# Side-chain replacements in a minibinder against an ArsR family regulator

The target was an ArsR family transcriptional regulator.

Target sequence: MIVFAEAADEPPIDALSELPPSAKLVYKVLEYDAPLTQSQLRDRTRLTKRTTRHALSILADANVVAEEVYPPDARMRQYRPVGGGIDDDPQVG

Starting binder sequence: SESERLRRIRRRLERLSRKVRRETGEEKDEYEAIIAAAERLAERRAGDPRAMDIIEDIADSLAEEIA

All structures and effects on binding were predicted by computation, not measured.

## Step 1: E30D+R45H

The pair E30D+R45H was predicted to improve binding over the starting design. In binder helix 2, E30 had touched only target T51. The shorter D30 lay against target L47, T48 and T51, hydrogen bonding to both threonine side chains and the T48 backbone. Binder A33 also gained contact with L47. H45 stayed against target Y32 but lacked the arginine's salt bridge to target D33.

The new hydrogen bonds plausibly outweighed that loss, although neither replacement was tested alone. Both were carried forward.

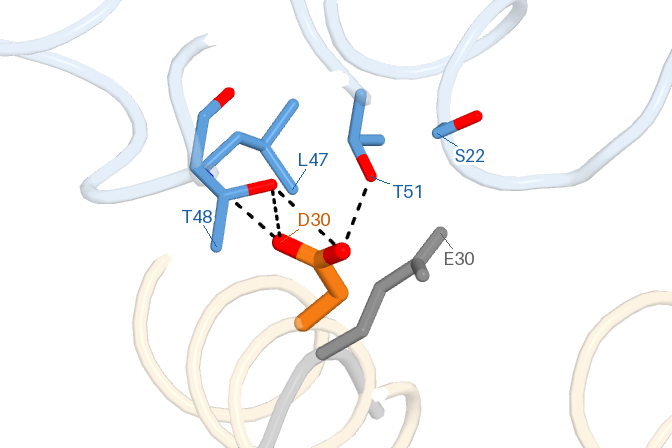
E30D near target S22, L47, T48 and T51, with the old side chain in gray, the new one in orange and target residues in blue. Here and below, any dashes link polar atoms that lie close in one sampled model; some don't hold up in repeat predictions, and the text doesn't count them.

## Step 2: I34T

I34T left predicted binding about level with the best design so far and was not kept. In helix 2, I34 had contacted target P21, S22, L25 and L47, whereas threonine reached only P21 and L25. Binder R40 gained a hydrogen bond to the backbone of target R44. The smaller branched side chain may have preserved enough of the nonpolar contact.

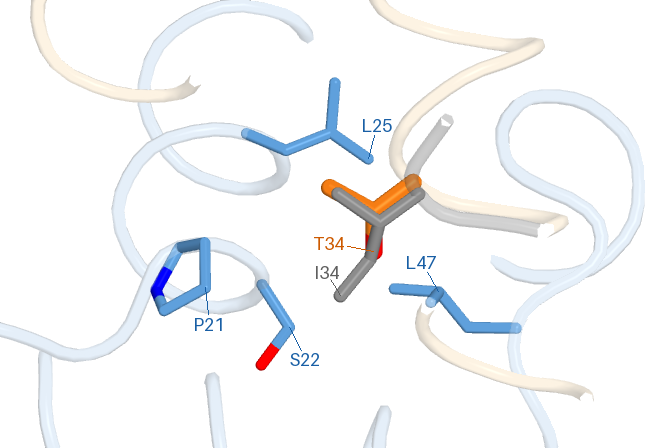
I34T beside target P21, S22, L25 and L47.

## Step 3: D30N

D30N was predicted to impair binding. Asparagine still hydrogen bonded to target T51 but lost its hold on L47 and T48. Because the two side chains are nearly equal in size, the likely cause was chemical: a charged carboxylate accepts hydrogen bonds more strongly than a neutral amide. The binder kept D30.

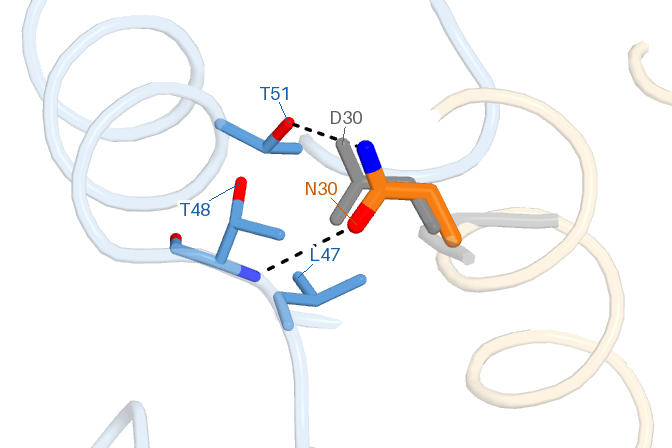
D30N beside target L47, T48 and T51.

## Step 4: I34F+A37L

Together, I34F+A37L were predicted to impair binding severely and were rejected. Both original helix 2 residues had rested on target L25, with I34 also meeting P21, S22 and L47. The variant could not be placed reliably on the target, so its contacts were unknown. Crowding by two larger side chains a turn apart was one possible explanation.

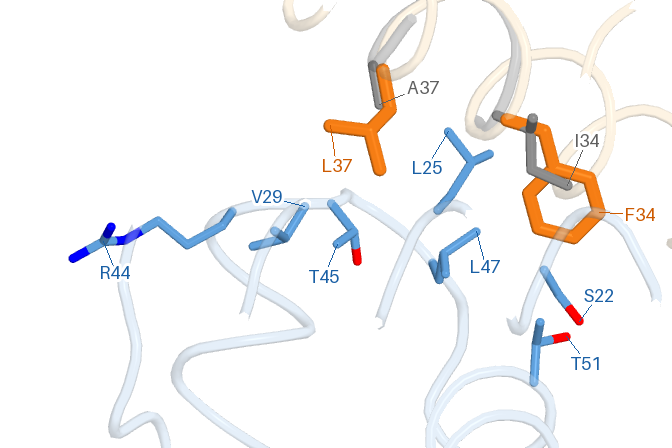
I34F+A37L among target S22, L25, V29, T45 and L47.

## Step 5: A51R

A51R alone greatly impaired predicted binding and was discarded. Like the alanine in helix 3, arginine touched target Y32, but the hydrogen bond from binder loop residue D48 to that tyrosine disappeared. A salt bridge gained between binder R50 and target E31 did not compensate. The small methyl group of alanine probably left room for D48 and Y32 to meet.

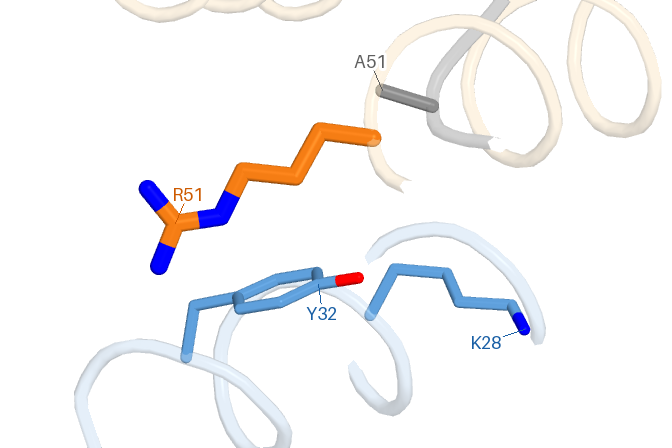
A51R beside target K28 and Y32.

## Step 6: D30V+I58A

D30V+I58A was predicted to impair binding sharply, and neither replacement was retained. No trustworthy model of the complex emerged. Valine could not supply the side-chain hydrogen bonds that D30 had made to target T48 and T51, while alanine offered less surface where I58, in helix 3, had covered target K24 and L25. Either loss might have dominated.

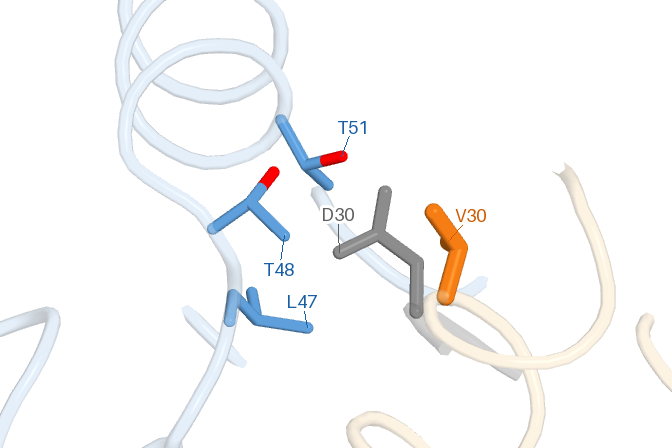
D30V with target L47, T48 and T51.

## Step 7: D57S

Predicted binding improved with D57S. The aspartate in helix 3 had formed a salt bridge with target K24. Serine remained against that lysine and hydrogen bonded to it through both side chain and backbone. A small neutral group may have allowed a closer fit at a lower cost of shedding water, so an opposite charge need not be a lysine's best partner. D57S joined E30D+R45H in the best design so far.

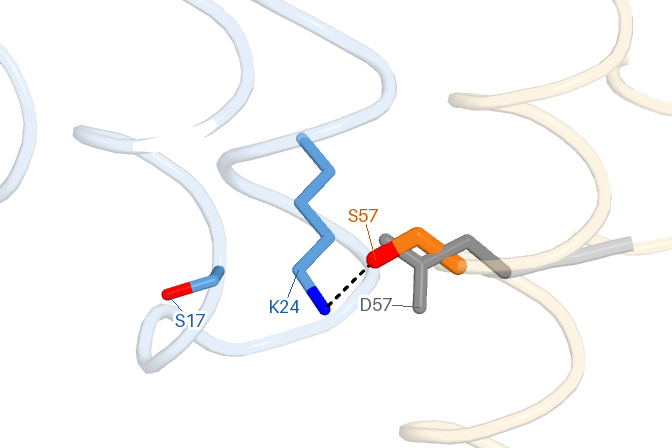
D57S beside target S17 and K24.

## Step 8: D30N+A51K

The combination D30N+A51K was predicted to impair binding heavily and was dropped. Binder N30 kept hydrogen bonds to target T51 and the T48 backbone, but not to the T48 side chain. Binder K51 contacted target K28 instead of Y32, and the bond from binder D48 to Y32 vanished, as it had with arginine. New contacts from binder E26 to target T48 and R50 did not rescue the design. Steps 3 and 5 suggested that both replacements contributed.

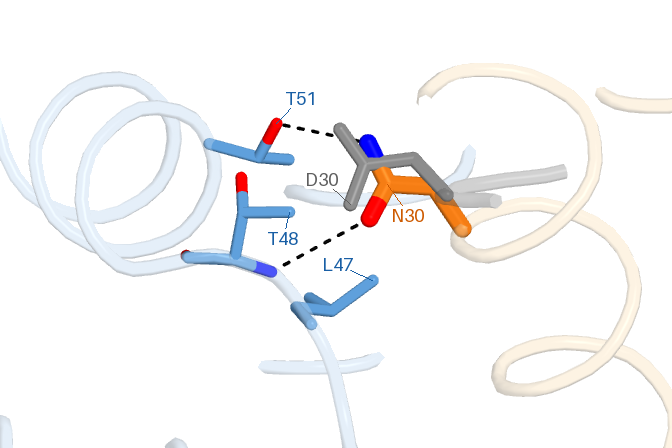
D30N near target L47, T48 and T51.

## Step 9: L41I+E65V

L41I+E65V made little difference to predicted binding and was not adopted. In helix 2, L41 had leaned on target K28 and Y32, whereas isoleucine only grazed these and L25. In helix 3, V65 lost the glutamate's contact with target P21. The thinner contacts did not explain the unchanged outcome.

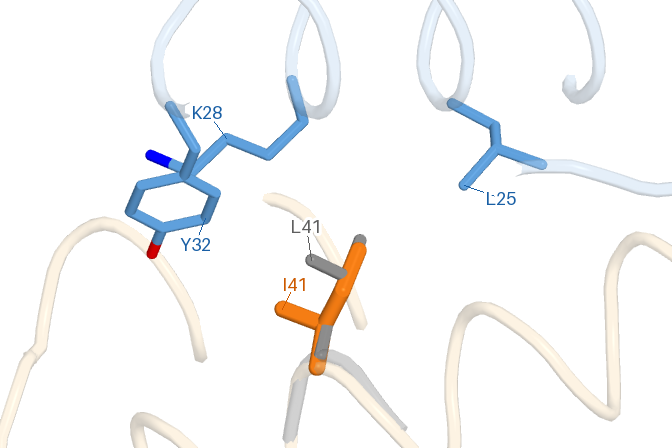
L41I beside target L25, K28 and Y32.

## Step 10: A33K+S57E

With A33K+S57E, predicted binding was strongly impaired, and the pair was set aside. K33 in helix 2 touched target R46 but no longer L47, and binder E57 met target K24 without serine's hydrogen bonds. Elsewhere, binder D30 lost its bonds to target T48, and binder R50 came near the similarly charged target K28. The longer side chains may have shifted the binder, though their separate effects were unresolved.

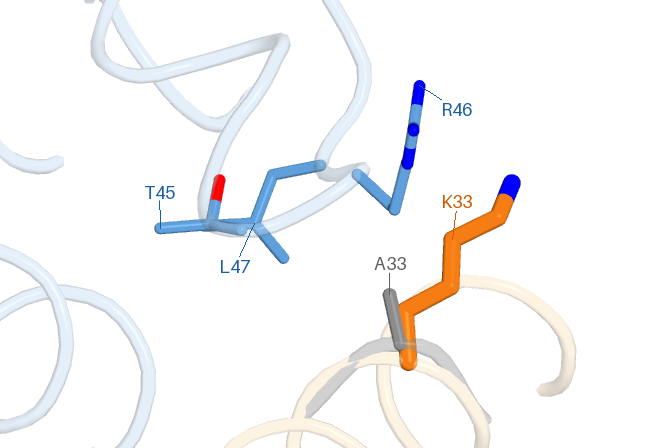
A33K beside target T45, R46 and L47.

## Step 11: I34Q+S57I

A large impairment of binding was predicted for I34Q+S57I, which was not kept. Binder Q34 hydrogen bonded to the backbone of target S22 but lost P21, while binder I57 touched target K24 without hydrogen bonding. Binder R44 gained a salt bridge to target D33, yet binder D30 lost contact with target L47 and its bonds to T48. The new polar contacts apparently could not repay these losses.

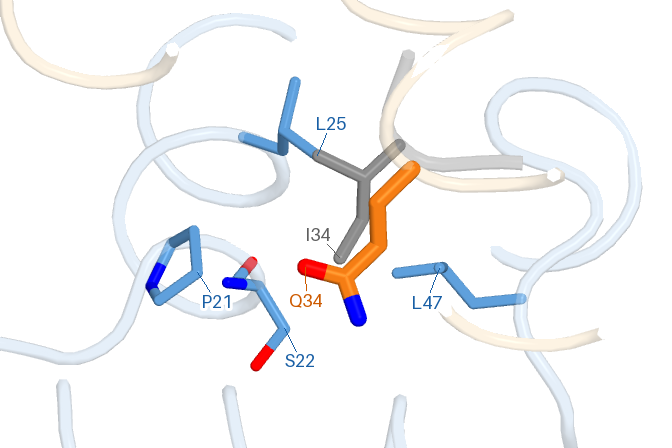
I34Q among target P21, S22, L25 and L47.

## Step 12: A33S+E65K

A33S+E65K was predicted to impair binding and was rejected. Binder S33 added a hydrogen bond to the backbone of target R46 but gave up alanine's contact with L47. Binder K65 touched target P21, as glutamate had. The cost could have come from the lost nonpolar contact, the charge reversal or both.

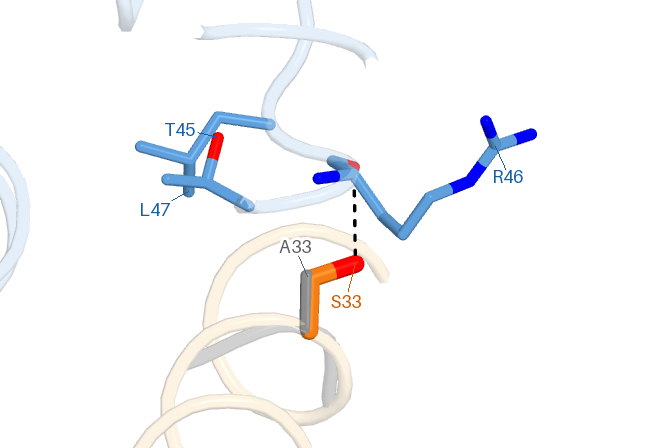
A33S near target T45, R46 and L47.

## Step 13: R44E

Predicted binding was essentially unchanged by R44E, so the arginine stayed. Neither residue at this helix 2 position contacted the target consistently, which probably explained why reversing the charge mattered so little.

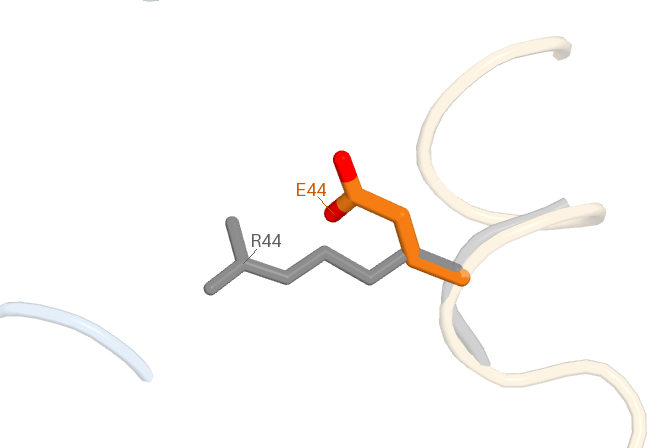
R44E on the binder, with no target residue near enough to be drawn.

## Step 14: L41V+L62F

L41V+L62F was predicted to impair binding greatly and was discarded. Binder V41 only brushed target K28 and Y32, while F62 in helix 3 retained leucine's contact with target P21. Binder D30 also stopped resting against target L47 and T48. Loosened contact at position 41 had been tolerated in step 9, casting some suspicion on the bulky phenylalanine, but no variant isolated it.

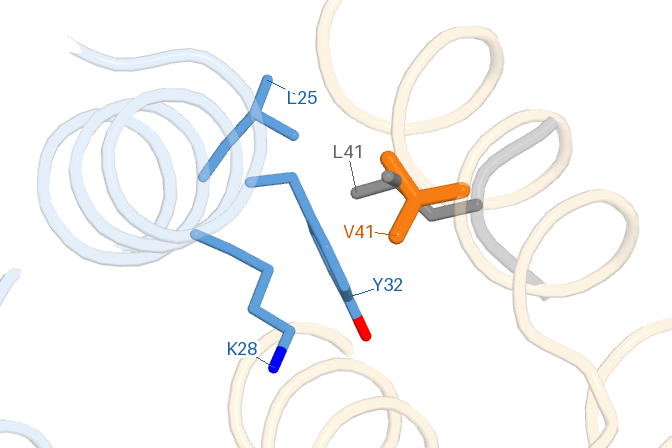
L41V beside target L25, K28 and Y32.

## Step 15: D30Y+I54E

D30Y+I54E severely impaired predicted binding and was not carried forward. Binder Y30 hydrogen bonded to target S22 in place of T48 and T51. In helix 3, I54 had nestled against target L16, K24 and K28. Glutamate kept only K28, forming a salt bridge but approaching the negative charge of target E31. Binder A33 lost target R46, and close contact with K24 passed from binder S57 to S61. Lost hydrogen bonds, lost nonpolar contact and repulsion could all have contributed.

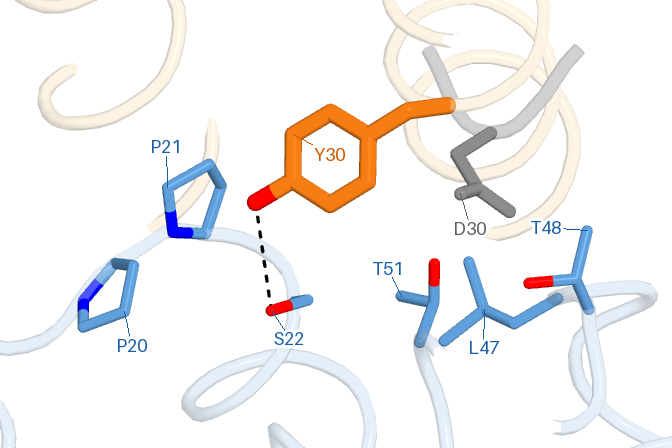
D30Y among target P20, P21, S22, L47, T48 and T51.

## Step 16: E2P

E2P was predicted to leave binding about the same and was not adopted. Neither residue made a lasting contact with the target, and proline is often tolerated at the start of a helix, as here in binder helix 1.

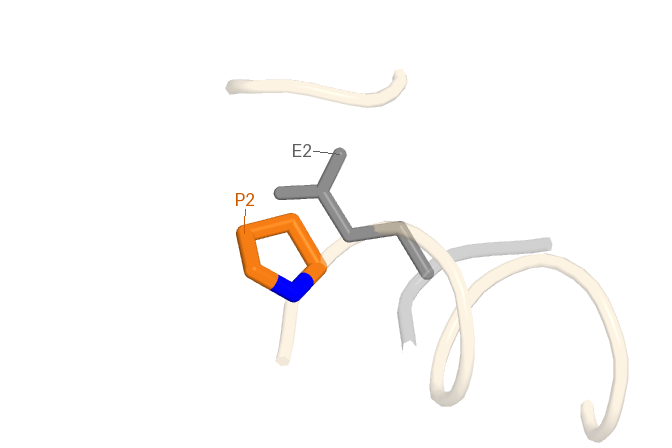
E2P on the binder, with no target residue close enough to show.

## The resulting design and what the target favored

The best design overall came from step 7 and carried E30D+R45H+D57S. It was predicted to bind far better than the starting design, and its interface was modelled with confidence.

Final binder sequence: SESERLRRIRRRLERLSRKVRRETGEEKDDYEAIIAAAERLAERHAGDPRAMDIIESIADSLAEEIA

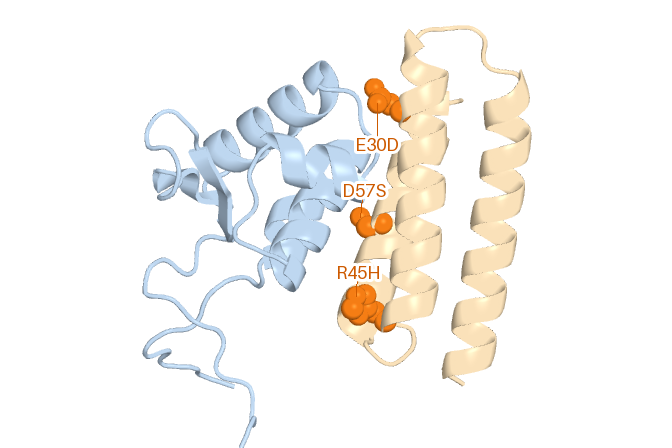
The final complex, with the target in pale blue, the binder in pale orange and the side chains of E30D+R45H+D57S as orange spheres.

The predictions favored short polar side chains around a nonpolar center on binder helices 2 and 3. Position 30 did best with aspartate, accepting hydrogen bonds from target T48 and T51, and position 57 with serine, facing target K24. Binder I34, A37, L41, I54, I58 and L62 covered the target surface around P21, L25 and K28, although threonine was tolerated at 34. Alanine suited position 51, where binder D48 bonded to target Y32 and H45 lay against the same ring. Alanine also appeared suitable at 33, on the evidence of paired replacements only.

The predictions argued against replacing binder D30 or putting a long basic residue at 51. Less directly, they disfavored adding bulk or charge to the nonpolar center and lengthening the side chain at 57. Binder positions 2 and 44 were indifferent to the replacements tried. A new salt bridge or hydrogen bond was no assurance of better predicted binding, especially when the existing bonds to target T48, Y32 or K24 were lost.